# Designing a minibinder for a Clostridium DUF3783 protein

A helix-borne tryptophan marks the binding site on the target, a DUF3783 domain-containing protein from Clostridium. The site also includes nearby tyrosines, a largely hydrophobic strand, and a helix that mixes isoleucines with charged residues. All structures and outcomes here were computed, not measured, and real binding may differ.

Target sequence: MKSNGRMFIYGFDEEEIEGLKKIVTENKLPGFSKIDKNMSKMKIRDLIKGVNVLTYDEELPDCRLVLFNKFVDKEIETAIKAIRTISKSSPIFATVTPTSMNWTLKSLLDELNKEREWYIKNGYKNA

Starting minibinder (65 residues): MTEKERKERLERLFKKHIKELLFYIEAGFSLDYIQMILQRYDPTITKDDAKIVYKIAIKYIKENE

Predicted complex (target, then binder):
Amino acid sequence: MKSNGRMFIYGFDEEEIEGLKKIVTENKLPGFSKIDKNMSKMKIRDLIKGVNVLTYDEELPDCRLVLFNKFVDKEIETAIKAIRTISKSSPIFATVTPTSMNWTLKSLLDELNKEREWYIKNGYKNA
Amino acid sequence: MTEKERKERLERLFKKHIKELLFYIEAGFSLDYIQMILQRYDPTITKDDAKIVYKIAIKYIKENE
Repeated sequence: MKSNGRMFIYGFDEEEIEGLKKIVTENKLPGFSKIDKNMSKMKIRDLIKGVNVLTYDEELPDCRLVLFNKFVDKEIETAIKAIRTISKSSPIFATVTPTSMNWTLKSLLDELNKEREWYIKNGYKNA
Repeated sequence: MTEKERKERLERLFKKHIKELLFYIEAGFSLDYIQMILQRYDPTITKDDAKIVYKIAIKYIKENE
């Protein structure tokens, strides 16, 4: 029923985070952890292990991210539908991959935002 | 394979898996993830191929609104 997965969220405000807590409970989803901009130089593989590295060197994009780790497809589908009911703007959704595990949080967010811009240029309306 | 033939192959792949692909594309998932989904069915799929599938999906969505 519950997997050993975890969502990593960035850029959500406190009201949205309270809504997310309800979504996780009501839908029996794996839990989530907050990502802060002081994690900008952390590699994703360390971030998902809960290693805390204090960095303040880089400005991160102003966006909402939901990063899934070890979610099965059904859990991802459920989470997306529910999160859209409480999110003020369209979050970026992504999964942890063997490639992205070696990237820093900063690099991942920069790449995802470049992709979002490409999506918008090519007709994506949920940005 | 010609560029035209490749696009036609990608259109067939999109149509075969349309429900799954539209869900993630409309959700705005990373191109890496869209590529991973497509590679389940055709391991030769590149990131550029995933971009082409995305454009095919957007055209489909607009034509069916």

In the starting model, the binder's loop between helices 1 and 2 placed F29 in a hydrophobic pocket and paired the backbone of S30 with that of target F93. Binder helix 1 lay against target E77 and I80, helix 2 reached target D73 and T95, and helix 3 covered target W118. Each variant made one change to the best design so far and was compared with it.

## 1. R40E

R40E, in binder helix 2, was predicted to be deleterious. The arginine had formed a salt bridge with target D73, whereas the variant could not be placed reliably on the target. Swapping that attraction for repulsion between acids was the likely cause, and R40 was kept.

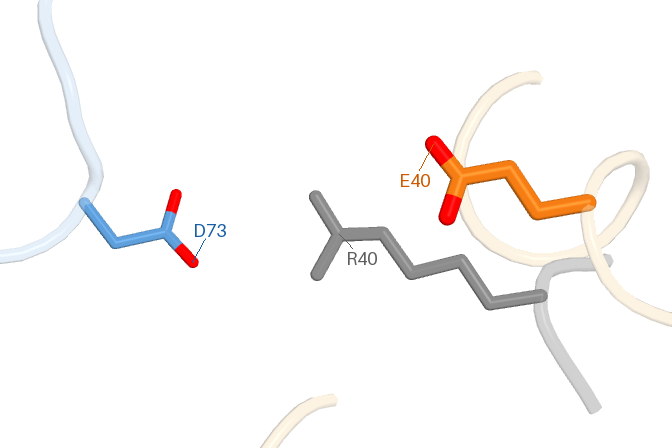
R40E beside target D73, with the old side chain in gray, the new one in orange and the target residue in blue. Throughout, dashed lines are the polar contacts of just the one model drawn; only those that persist from model to model count as bonds in the text.

## 2. Y33F

Y33F, also in helix 2, was predicted to be neutral and was not carried forward. Removing the hydroxyl ended a hydrogen bond to target D73, but the ring still rested on target T95. Binder A27 and M36 also lost their contacts with target R84 and T97, respectively. The hydroxyl appeared to contribute little.

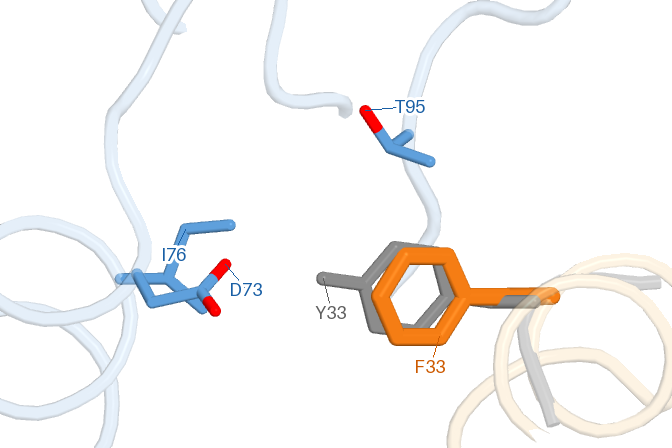
Y33F with target D73, I76 and T95.

## 3. K51Y

The calculation disfavored K51Y in helix 3, so lysine stayed. K51 had lain against target W118, and the tyrosine variant had no dependable bound arrangement. Lysine can stretch its carbon chain along an indole ring and offer it a positive charge, a combination that tyrosine lacks.

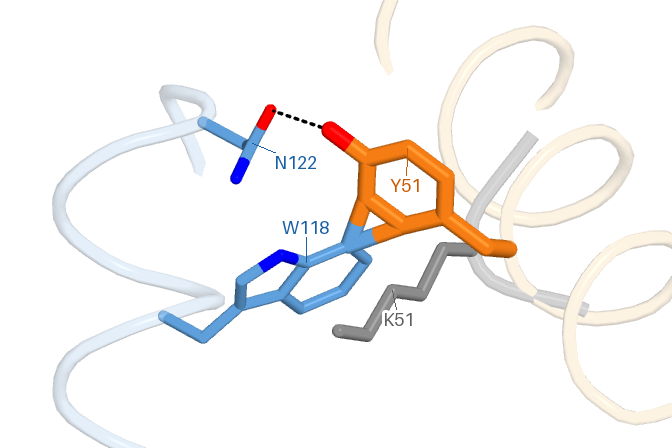
K51Y with target W118 and N122.

## 4. F23I

With F23I in helix 1, the design was predicted to bind better, and it became the best design so far. Phenylalanine had touched target E77 and I80, while isoleucine reached only E77. Binder A27 also lost its backbone hydrogen bond to target R84. The smaller side chain may have fitted more easily, but the contacts did not explain the gain.

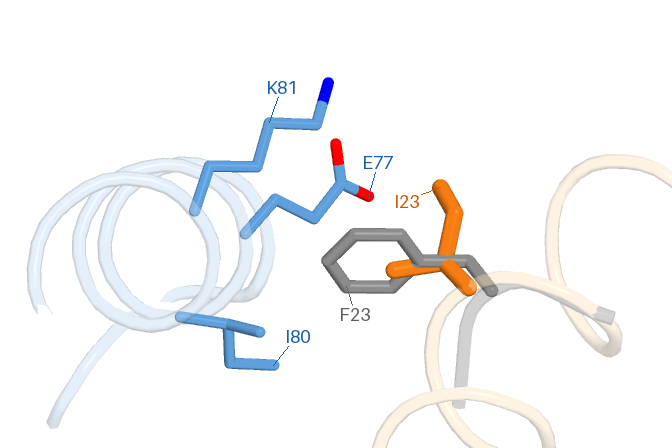
F23I with target E77, I80 and K81.

## 5. E26Q

E26Q, near the end of helix 1, was expected to give a weaker binder and was dropped. Both side chains only grazed target R84 and Y124. Elsewhere, binder Y24 gained contact with target I76 and binder I58 left target G123. None of this clearly accounted for the outcome.

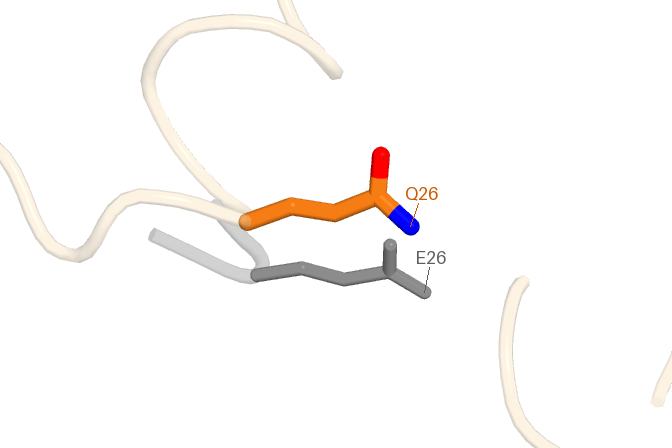
E26Q, with no target residue close enough to be drawn.

## 6. Y33V

Y33V was predicted to be harmful, and tyrosine was retained. Valine still touched target T95 but could not hydrogen-bond to target D73. Binder Y24 picked up target D73 and I76, while the backbone pairing of binder S30 with target F93 broke. Since Y33F had been tolerated, losing the ring probably mattered more than losing the hydroxyl.

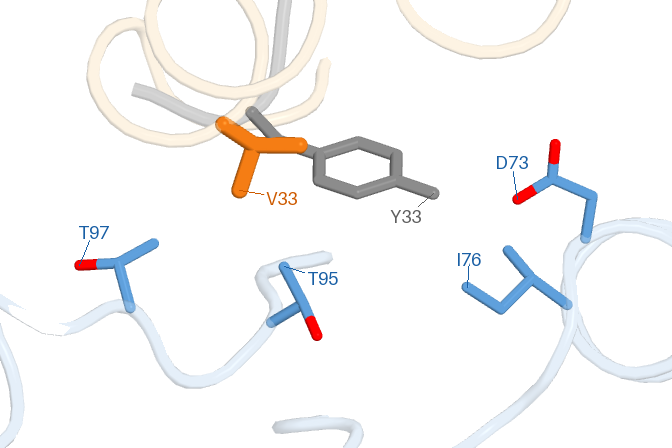
Y33V with target D73, I76, T95 and T97.

## 7. K51Y

K51Y, now made alongside I23, was again predicted to bind worse and was set aside. Tyrosine did lie against target W118, as lysine had. However, binder A27 and S30 lost backbone hydrogen bonds to target Y124 and F93, and binder K47 lost its salt bridge to target E115. The bulky ring may have shifted the binder's seating.

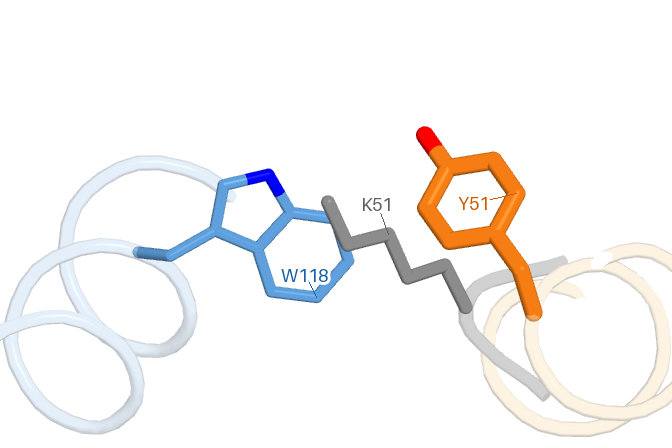
K51Y beside target W118.

## 8. G28W

G28W, in the loop after helix 1, was disfavored by the calculation. Glycine had made only glancing contact, whereas tryptophan spread over target R116, Y119, I120, Y124 and K125. Binder A27 meanwhile lost its backbone hydrogen bond to target Y124. The added surface perhaps failed to repay the disturbance of a tight turn, so glycine remained.

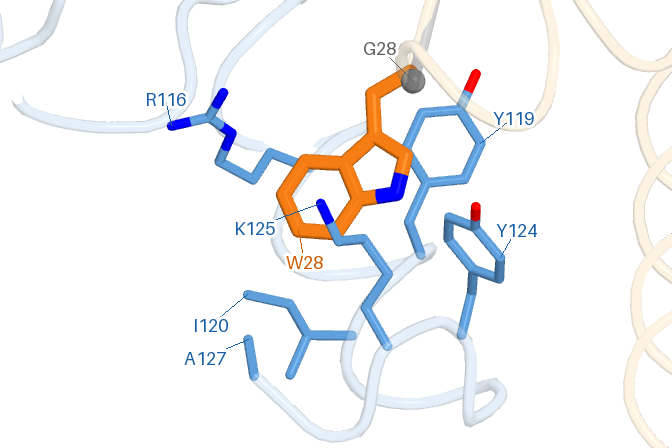
G28W with target R116, Y119, I120, Y124, K125 and A127.

## 9. K51M

The K51M variant was predicted to bind far worse and was discarded. Where lysine had rested on target W118, methionine left the binder's placement uncertain. Methionine is similarly long and flexible but uncharged, which suggested that the positive charge mattered.

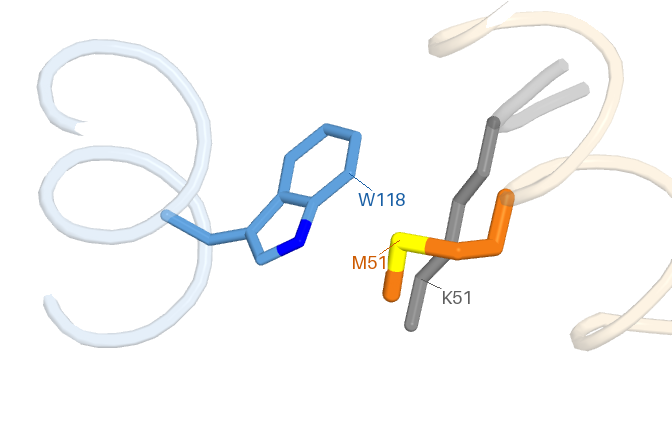
K51M beside target W118.

## 10. Y33M

Y33M was predicted to be deleterious and was not adopted. Methionine kept the contact with target T95 and gave up the hydrogen bond to target D73, while binder Y24 gained contact with target I76. Together with the phenylalanine and valine variants, this pointed to a preference for an aromatic ring.

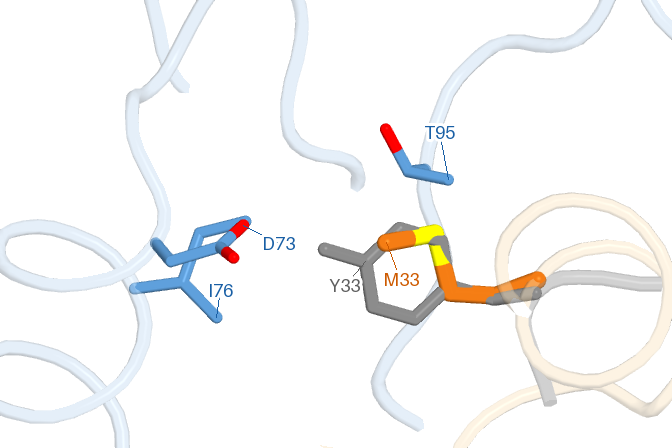
Y33M with target D73, I76 and T95.

## 11. D32E

The calculation strongly favored D32E in helix 2, and the change joined F23I in the best design so far. Aspartate had sat close to the like charge of target E115. Glutamate, longer by a methylene, instead lay against target T97 and hydrogen-bonded to it, and binder Y33 gained contact with target I76. The extra reach apparently traded a repulsion for a useful polar contact without altering the charge.

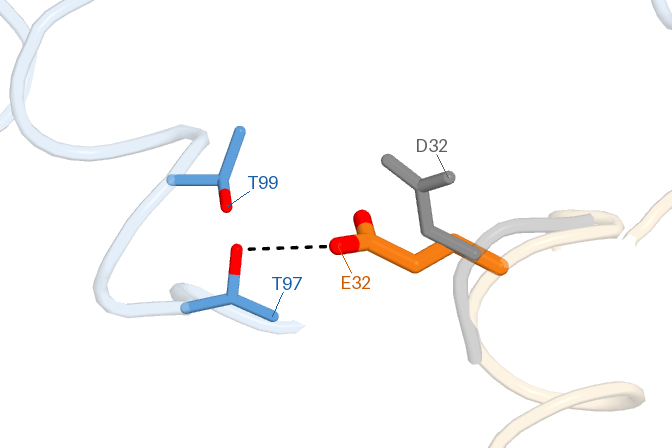
D32E with target T97 and T99.

## 12. K51M

Made on the design carrying E32, K51M was again expected to give a much weaker binder, and lysine stayed. Methionine preserved the contact with target W118, although binder E65 lost its salt bridge to target K125. Simply covering the tryptophan seemed insufficient, consistent with a role for lysine's charge.

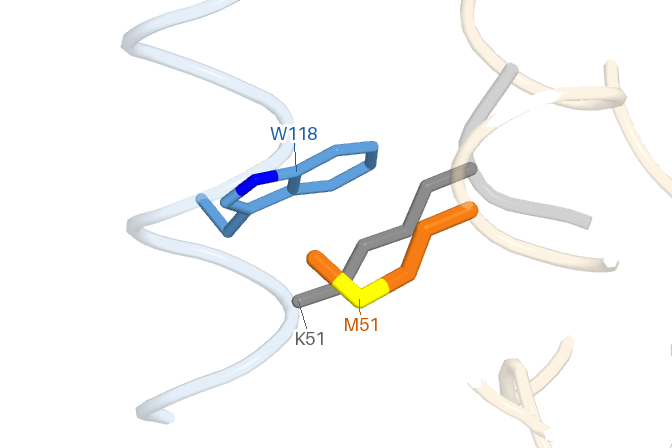
K51M next to target W118.

## 13. F29L

The loop change F29L was predicted to be very harmful and was rejected. Phenylalanine had filled the pocket formed by target F68, I76, I80, F93, A94 and T95. Leucine kept the backbone hydrogen bond to target Y119 but no longer reached F68, A94 or T95. Neighboring contacts also rearranged, with binder A27 leaving target F93 and binder G28 losing its backbone hydrogen bond to target R116. This wider disturbance may have contributed.

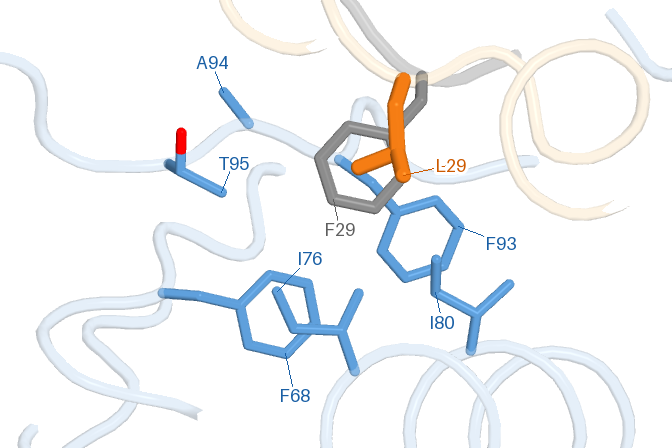
F29L among target F68, I76, I80, F93, A94 and T95.

## 14. I25V

I25V, in helix 1, was predicted to be harmless but no improvement, so isoleucine was kept. Either residue merely brushed target Y124, which probably left little to gain or lose by trimming a carbon.

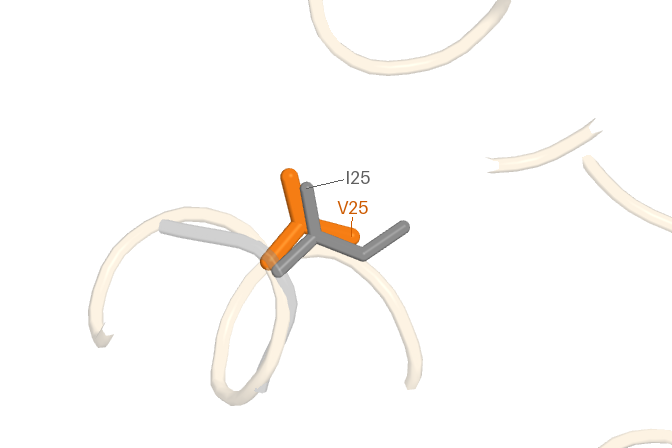
I25V, with no target residue near enough to appear.

## 15. F29I

The F29I variant was predicted to bind about as well as the best design so far, which remained unchanged. Of phenylalanine's pocket contacts, isoleucine kept only target F93. The backbone hydrogen bond to target Y119 survived, and binder Y24 gained one to the backbone of target D73. Isoleucine touched less of the pocket than leucine yet fared much better, so pocket filling alone could not explain these results.

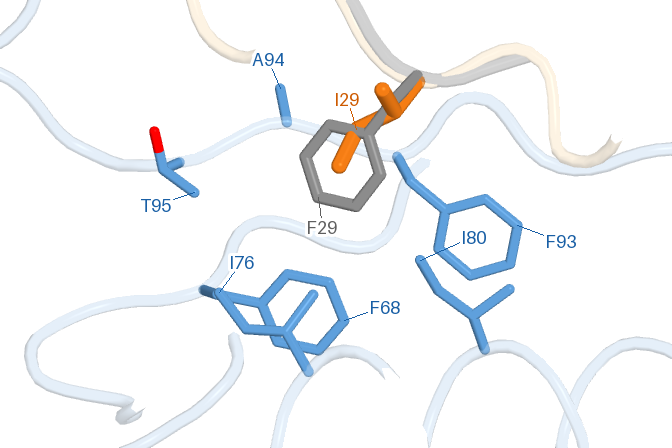
F29I among target F68, I76, I80, F93, A94 and T95.

## 16. F29W

F29W was strongly disfavored by the calculation, and phenylalanine stayed. In place of the well-seated F29 complex, no reliable bound structure emerged. The indole was plausibly too large for the pocket, though there were no trustworthy contacts to confirm this.

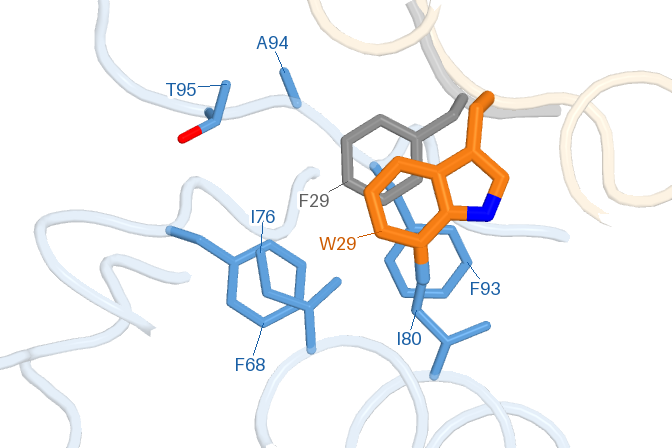
F29W among target F68, I76, I80, F93, A94 and T95.

## 17. Y54F

Y54F, in helix 3, was predicted to be beneficial and was carried forward. The ring stayed against target W118 and Y119 and now also met target Y124, which gained hydrogen bonds to the backbones of binder E26 and G28. Removing the hydroxyl may have let this aromatic cluster settle more closely.

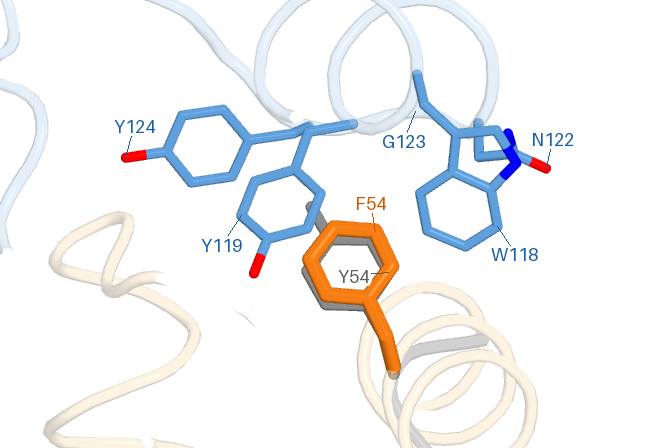
Y54F with target W118, Y119, N122, G123 and Y124.

## 18. E26I

E26I was predicted to be neutral, and glutamate was retained. The backbone at this position kept its hydrogen bond to target Y124 and lost the one to target R84. Because isoleucine was tolerated, loss of charge alone was unlikely to explain the earlier E26Q result.

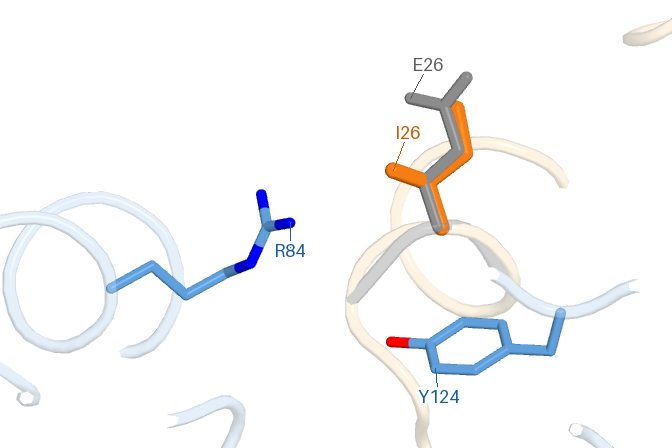
E26I with target R84 and Y124.

## The final design and what the predictions favored

The best design overall combined F23I, D32E and Y54F and was predicted to bind far better than the start, with a confidently modelled interface.

Final sequence: MTEKERKERLERLFKKHIKELLIYIEAGFSLEYIQMILQRYDPTITKDDAKIVFKIAIKYIKENE

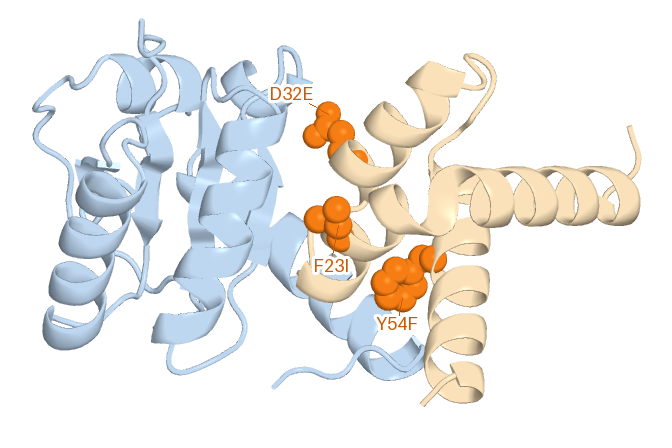
The final complex, with the target in pale blue, the binder in pale orange and the side chains that differ from the start as orange spheres.

The binder's loop lay at the heart of the modelled interface. Backbone hydrogen bonds from binder residues 26 to 31 tied it to target R84, F93, E115, R116, Y119 and Y124. The predictions favored glycine over tryptophan at binder position 28, and phenylalanine or isoleucine at 29, facing the hydrophobic pocket. Leucine and tryptophan at 29 were both strongly disfavored.

In binder helix 2, they favored glutamate at 32 to reach target T97, an aromatic ring at 33 over target T95, and arginine at 40 opposite target D73. In helix 3, they favored lysine at 51 on target W118 and phenylalanine at 54 against target W118, Y119 and Y124. In helix 1, isoleucine was preferred to phenylalanine at 23, while valine at 25 and isoleucine at 26 made little difference.

The predictions argued against an acid facing target D73, aspartate at binder position 32 near target E115, glutamine at 26, valine or methionine at 33, and uncharged replacements for K51. Overall, they favored suitable charge, reach and shape over simply adding contact surface.